The binder covers a largely helical surface of the ELMO domain of bovine ELMO domain-containing protein 1. Aromatic and aliphatic side chains line this surface, while neighbouring loops offer charged groups and exposed backbone.

Target sequence: QHEEMLLKLWKFLKPNTPLESRISKQWCEIGFQGDDPKTDFRGMGLLGLYNLQYFAERDAAAAQQVLSDSLHPKCSKFSKAEWEKKRMDKAIGYSFAIVGINITDLAYNLLVSGALKTHFYNIAPEAPTLSHFQQTFCYLMHEFHKFWIEEDPMDIMEFNRVREKFRKRIIKQL

The starting design, a 71-residue minibinder, lays two helices across it.

Starting sequence: SESESESESEESRREKLFEIGFLGMMARFVLSFGEEAAEENGGELTPEDAEIVADELSYIARMLRSVLSSP

A model of the two together, with the target as the first chain:
Amino acid sequence: QHEEMLLKLWKFLKPNTPLESRISKQWCEIGFQGDDPKTDFRGMGLLGLYNLQYFAERDAAAAQQVLSDSLHPKCSKFSKAEWEKKRMDKAIGYSFAIVGINITDLAYNLLVSGALKTHFYNIAPEAPTLSHFQQTFCYLMHEFHKFWIEEDPMDIMEFNRVREKFRKRIIKQL
Amino acid sequence: SESESESESEESRREKLFEIGFLGMMARFVLSFGEEAAEENGGELTPEDAEIVADELSYIARMLRSVLSSP
Repeated sequence: QHEEMLLKLWKFLKPNTPLESRISKQWCEIGFQGDDPKTDFRGMGLLGLYNLQYFAERDAAAAQQVLSDSLHPKCSKFSKAEWEKKRMDKAIGYSFAIVGINITDLAYNLLVSGALKTHFYNIAPEAPTLSHFQQTFCYLMHEFHKFWIEEDPMDIMEFNRVREKFRKRIIKQL
Repeated sequence: SESESESESEESRREKLFEIGFLGMMARFVLSFGEEAAEENGGELTPEDAEIVADELSYIARMLRSVLSSP
């Protein structure tokens, strides 16, 4: 069943590229770290996958743009040759799928303990729904991507710093 | 009765119930995923799906314990 969710995600993100095998290096093209996405499921991995599928299905053009930018950042600090070397070393962009799992955890924390709590009470006062959670995920995923581009970090090693700065910005804005 | 003390206690209780409800929604999704996966595999979870379900439920349970131990 998790395989069906993964295949659906692939179809929405890469509609013109058939997946060669269920175990394949192609999964790195959408941000998984190895040839078997199951090995990347940590914490809210299943919910993260569900959120990524929702994002890609609901707004495929936006999801595809975020994916493209995550793999091919337009860093103005590097020459084309330097950029290509860092991209070959997988040092520049961020892992779309892994970030999705991280953003899922952030979405939960902001909904239950942060400034988003008031907003969620207004739209779901009796009980939260998965749709509300997924809509918050899509917002945060898109906003994180914009923030990453604005920060223009040197490489993926700055991910934790950028994520924490983003968390503070979102809390401040709300 | 509408004393300040009662109102503050009720708000704290409502917030905790909201958080528990949110975790419950997440757990129900994971369990529903497991049920659908088992139905599609002859009534049994594959070892891979069972591991995924168990790990995610364990993570949710840790979050629930954190909610229940906070003021």

Every structure and binding outcome here is computed, and nothing is measured. Each mutant is built on and compared with the template, the best design so far.

## Positions 18 and 56

What happens when the binder takes F18→Y in helix 1 and E56→N in helix 2?

Prediction: The mutant ranks worse. In the template, F18 rests against target F120 and Y121, and E56 hydrogen-bonds to the backbone of target G45, L46 and L47. The mutant cannot be placed reliably, so neither substitution can be singled out.

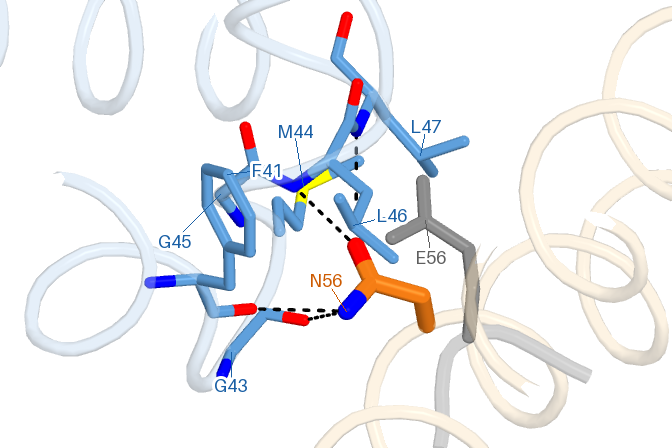
Binder E56→N beside target F41 and G43 to L47, with the old side chain gray, the new one orange and target residues blue. Each close-up shows one of several predicted models, with close polar atoms joined by dashes; some don't hold up in repeat predictions, and the text doesn't count them.

## Positions 18, 33 and 56

What if F18→Y and E56→N come with F33→W in helix 1?

Prediction: This combination ranks better and becomes the template. Binder W33 keeps phenylalanine's contacts with target H2 and L46, trades Q1 and M5 for K38 and F41, and hydrogen-bonds to the H2 backbone. Binder Y18 bonds to the backbone of target F120 and A124, and binder N56 to that of target F41, G43, L46 and L47. Only W33 separates this mutant from the previous one, so its larger ring and indole NH plausibly help in this setting.

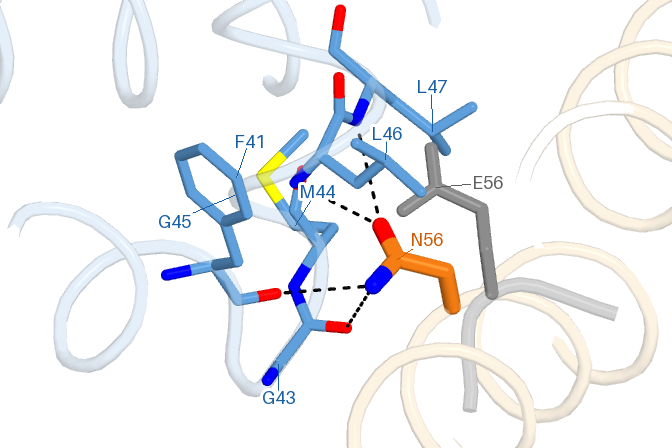
Binder E56→N with target F41, G43, L46 and L47.

## Position 18

Does the hydroxyl removed by Y18→F matter?

Prediction: Without it, the design ranks worse. Binder F18 still touches target F120 and P128, but loses the packing against A124 and A127 and the backbone hydrogen bonds. The hydroxyl probably helps anchor the ring, and Y18 stays.

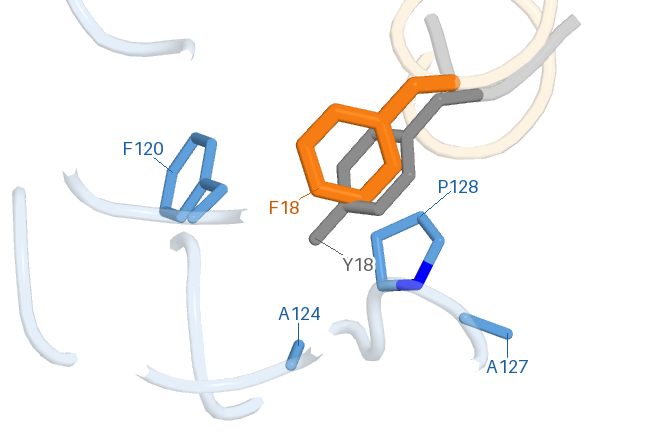
Binder Y18→F among target F120, A124, A127 and P128.

## Positions 15, 40 and 66

How do E15→Q, E40→L and S66→W fare together?

Prediction: They rank far worse, with no dependable pose. In the template, E15 forms a salt bridge with target K117, E40 hydrogen-bonds to target Q1 and H2, and S66 grazes target V112. Lost polar contacts or tryptophan's bulk could be responsible.

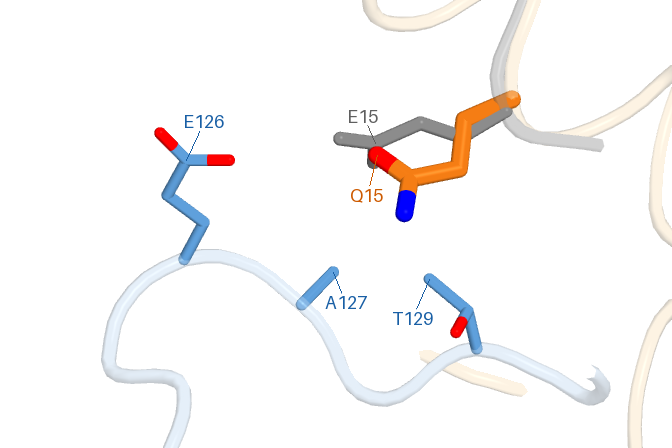
Binder E15→Q near target E126, A127 and T129, with the old binder overlaid on the new pose.

## Positions 24 and 55

What follows from G24→L in helix 1 and D55→S in helix 2?

Prediction: The pair ranks far worse, and its placement is uncertain. Binder G24 has no lasting target contact, whereas binder D55 pairs with target R42 and bonds to the G43 backbone. Serine cannot supply that charge, though the added leucine might also disturb the binder.

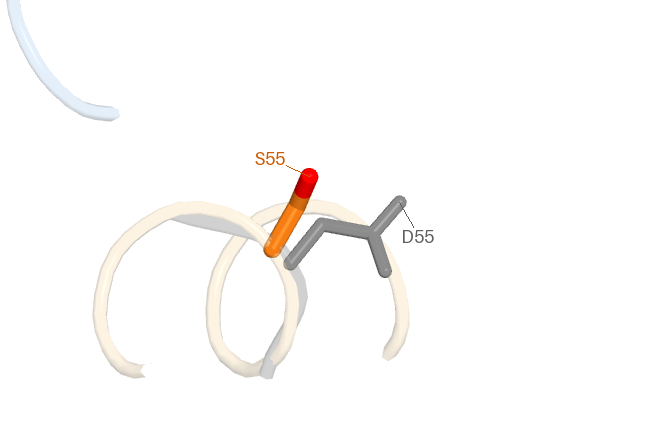
Binder D55→S, with the old binder overlaid on the new pose.

## Positions 40, 59 and 63

How does the interface respond to E40→N, Y59→W and M63→F?

Prediction: This mutant ranks far worse and yields no trustworthy pose. In the template, Y59 lies against target M44, L47 and Y108 and hydrogen-bonds to D105, while binder M63 touches target V112. Bigger rings may crowd this patch, and the shorter binder N40 may not reach target Q1 and H2.

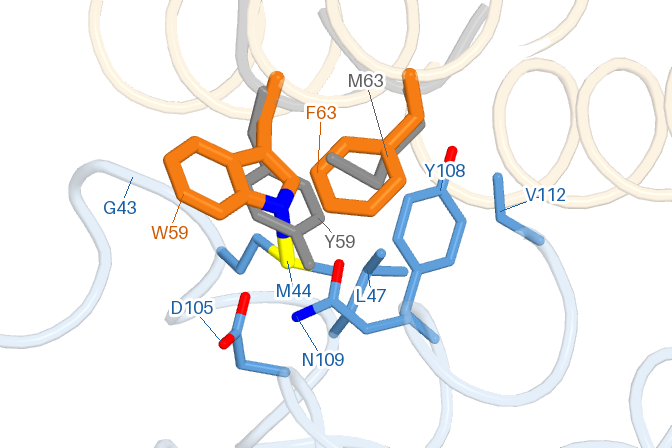
Binder Y59→W and M63→F near target M44, D105, Y108 and V112.

## Positions 56 and 59

What do N56→E and Y59→N do in helix 2?

Prediction: Together they rank far worse, leaving no reliable contacts to inspect. Glutamate lacks the amide that lets binder N56 donate hydrogen bonds to the target backbone around F41 and G43. Asparagine lacks the ring that binder Y59 sets against target M44 and Y108. Either loss could matter.

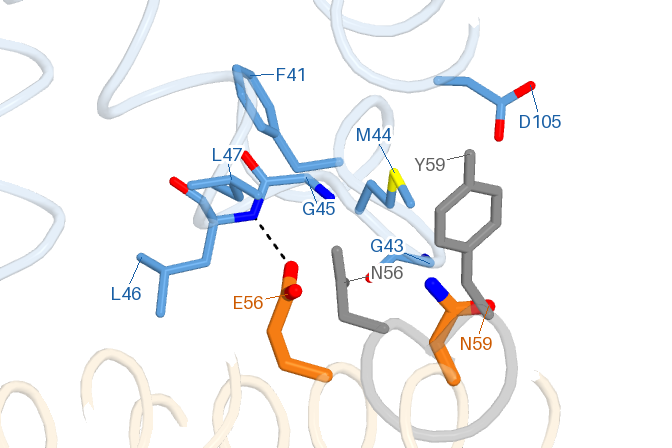
Binder N56→E and Y59→N near target F41, G43, M44 and D105.

## Position 15

What comes of shortening a helix 1 acid with E15→D?

Prediction: The shorter acid ranks better and is carried forward. Binder D15 still touches target K117 but loses the salt bridge, while binder M63 gains target Y108. These contacts do not clearly explain the gain.

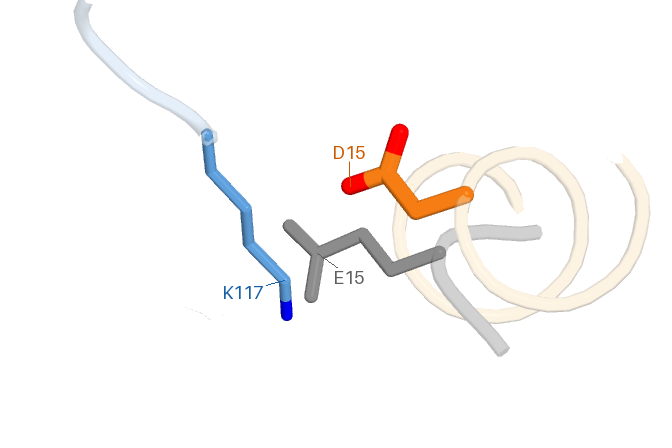
Binder E15→D beside target K117.

## Position 29

How does a flexible chain compare with a ring when helix 1 takes F29→M?

Prediction: Methionine ranks far worse. Binder F29 spans target M5, L46 and Y50, whereas its replacement reaches only Y50. A broad, rigid ring seems to fill this hydrophobic patch more fully.

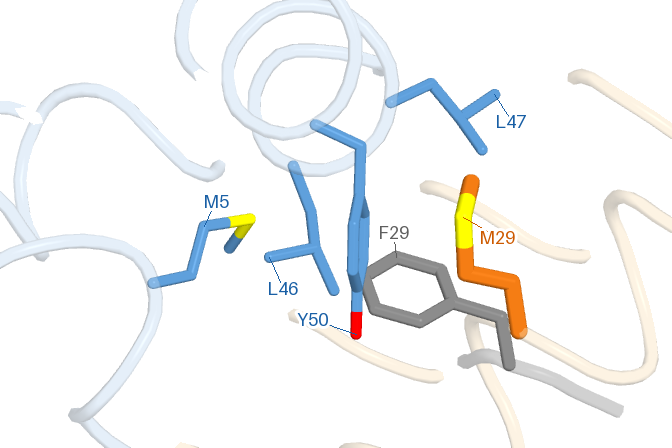
Binder F29→M among target M5, L46, L47 and Y50.

## Position 63

And what about going from chain to ring in helix 2, with M63→W?

Prediction: The design ranks far worse. Binder M63 touches target Y108 and V112; tryptophan keeps Y108 but swaps V112 for M44. Binder F22 and M26 also lose target L130 and Y50, respectively, suggesting that the bulk unsettles the neighbouring helix.

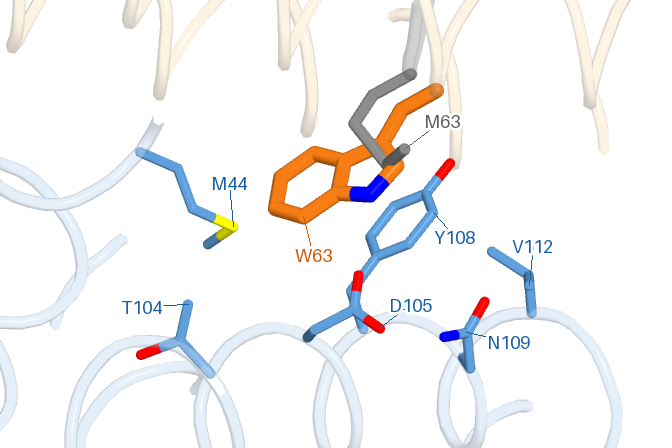
Binder M63→W near target M44, Y108 and V112.

## Positions 22, 26 and 55

Where do F22→V, M26→L and D55→S leave the design?

Prediction: It ranks far worse, and the binder shifts. Binder position 22 keeps target Y108 but exchanges L111, L130 and F133 for V112 and P128. Binder position 26 trades target Y50 for Y108, and binder S55 only brushes target R42, with no salt bridge. Both mutants containing D55→S fare poorly, but neither isolates it.

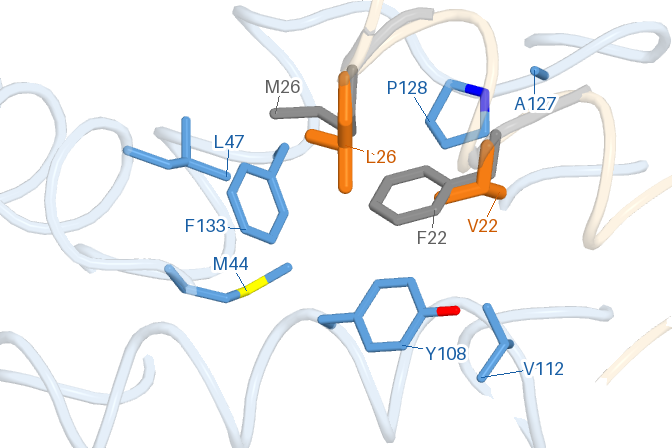
Binder F22→V and M26→L near target L47, Y108, V112 and P128, with the old binder overlaid on the new pose.

## Positions 23, 26 and 49

What is the effect of L23→T, M26→E and D49→E?

Prediction: The trio ranks far worse, without a credible pose. In the template, L23 meets target Y108, M26 meets target L47 and Y50, and D49 pairs with target K38. Burying a charge at binder position 26 is a plausible cost, though the other substitutions may contribute.

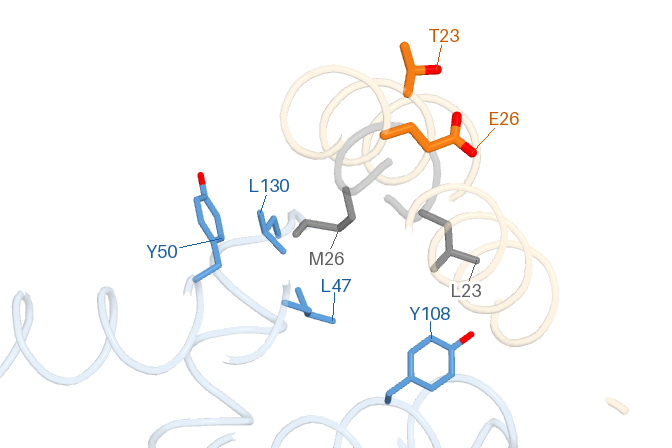
Binder M26→E and L23→T near target L47, Y50, Y108 and L130.

## Positions 17 and 22

What happens when L17→A and F22→V put smaller side chains on helix 1?

Prediction: The result ranks better and becomes the template. Binder position 17 makes no persistent target contact before or after. Binder V22 retains target L111, L130 and F133 and gives up Y108. Valine appears sufficient for this hydrophobic pocket, but the gain cannot be assigned to either substitution alone.

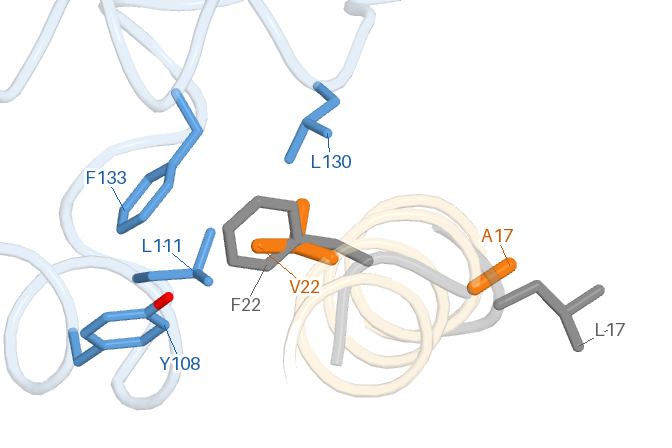
Binder F22→V and L17→A, with target Y108, L111, L130 and F133.

## Positions 22 and 59

How does V22→F fare alongside Y59→N?

Prediction: This pairing ranks far worse, and the pose moves. Binder F22 keeps target F133 but trades L111 and L130 for Y108 and P128. Binder N59 touches only target G43, losing tyrosine's packing and its bond to target D105. Since earlier templates accommodate F22, losing the tyrosine is the likelier cause.

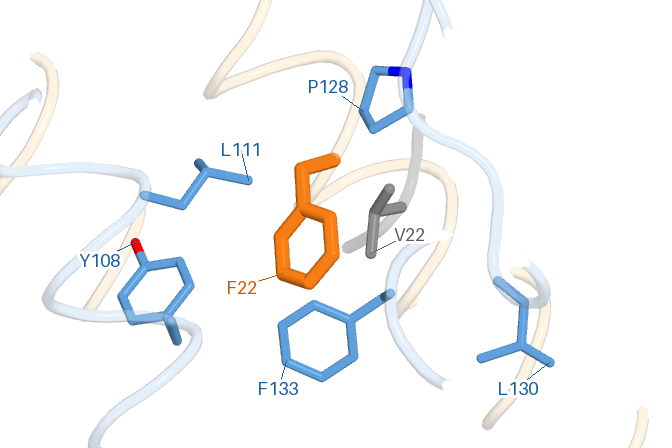
Binder V22→F among target Y108, L111, P128, L130 and F133.

## Position 22

What does V22→M do on its own?

Prediction: It ranks worse, so valine stays. Binder M22 keeps target L111 and F133, loses L130 and spreads to F120, P128 and T129. Meanwhile, binder Y18 loses its packing and backbone hydrogen bond with target T129. The longer chain may compete with the tyrosine for space.

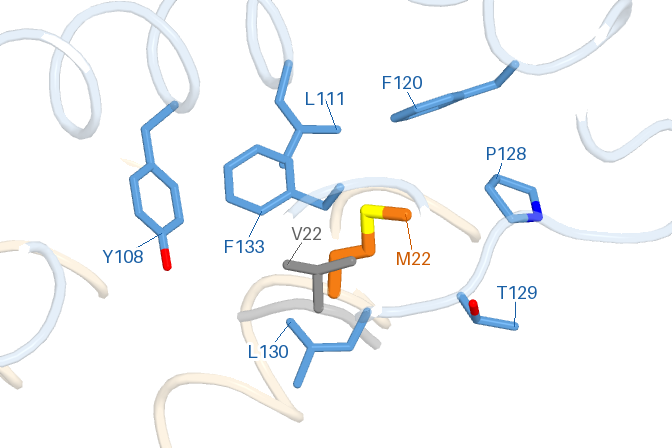
Binder V22→M among target L111, F120, P128, T129 and F133.

## What the target wants

The best design is the L17→A, F22→V mutant, which also inherits E15→D, F18→Y, F33→W and E56→N. It ranks far better than the start, and its interface is confidently predicted.

Final sequence: SESESESESEESRRDKAYEIGVLGMMARFVLSWGEEAAEENGGELTPEDAEIVADNLSYIARMLRSVLSSP

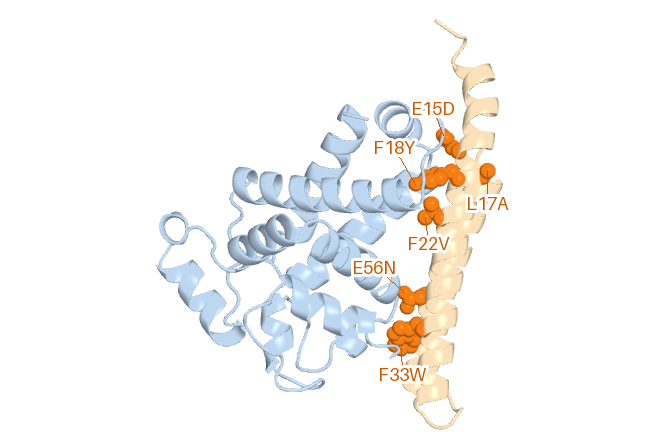
The final complex, with the target pale blue, the binder pale orange and side chains that differ from the start as orange spheres.

On binder helix 1, the predictions favor aromatics that both pack and hydrogen-bond to target backbone: tyrosine at 18, near target F120 and T129, and tryptophan at 33, near target H2. Between them, they favor phenylalanine at 29 and compact valine at 22, each over methionine. Aspartate is preferred to glutamate at 15, for unclear reasons.

On helix 2, the favored design sets an acid at 55 against target R42, an amide at 56 against the target backbone around G43, and tyrosine at 59 against target D105 and Y108. Those choices, like the hydrophobic residues at 23 and 26 on helix 1, rest on combined substitutions and are less certain.

The predictions discourage tryptophan at binder position 63 and, more tentatively, a charge at 26 or a small polar residue at 59. Touching more of the target is no guarantee of a better rank, since a side chain may gain its contacts at a neighbour's expense.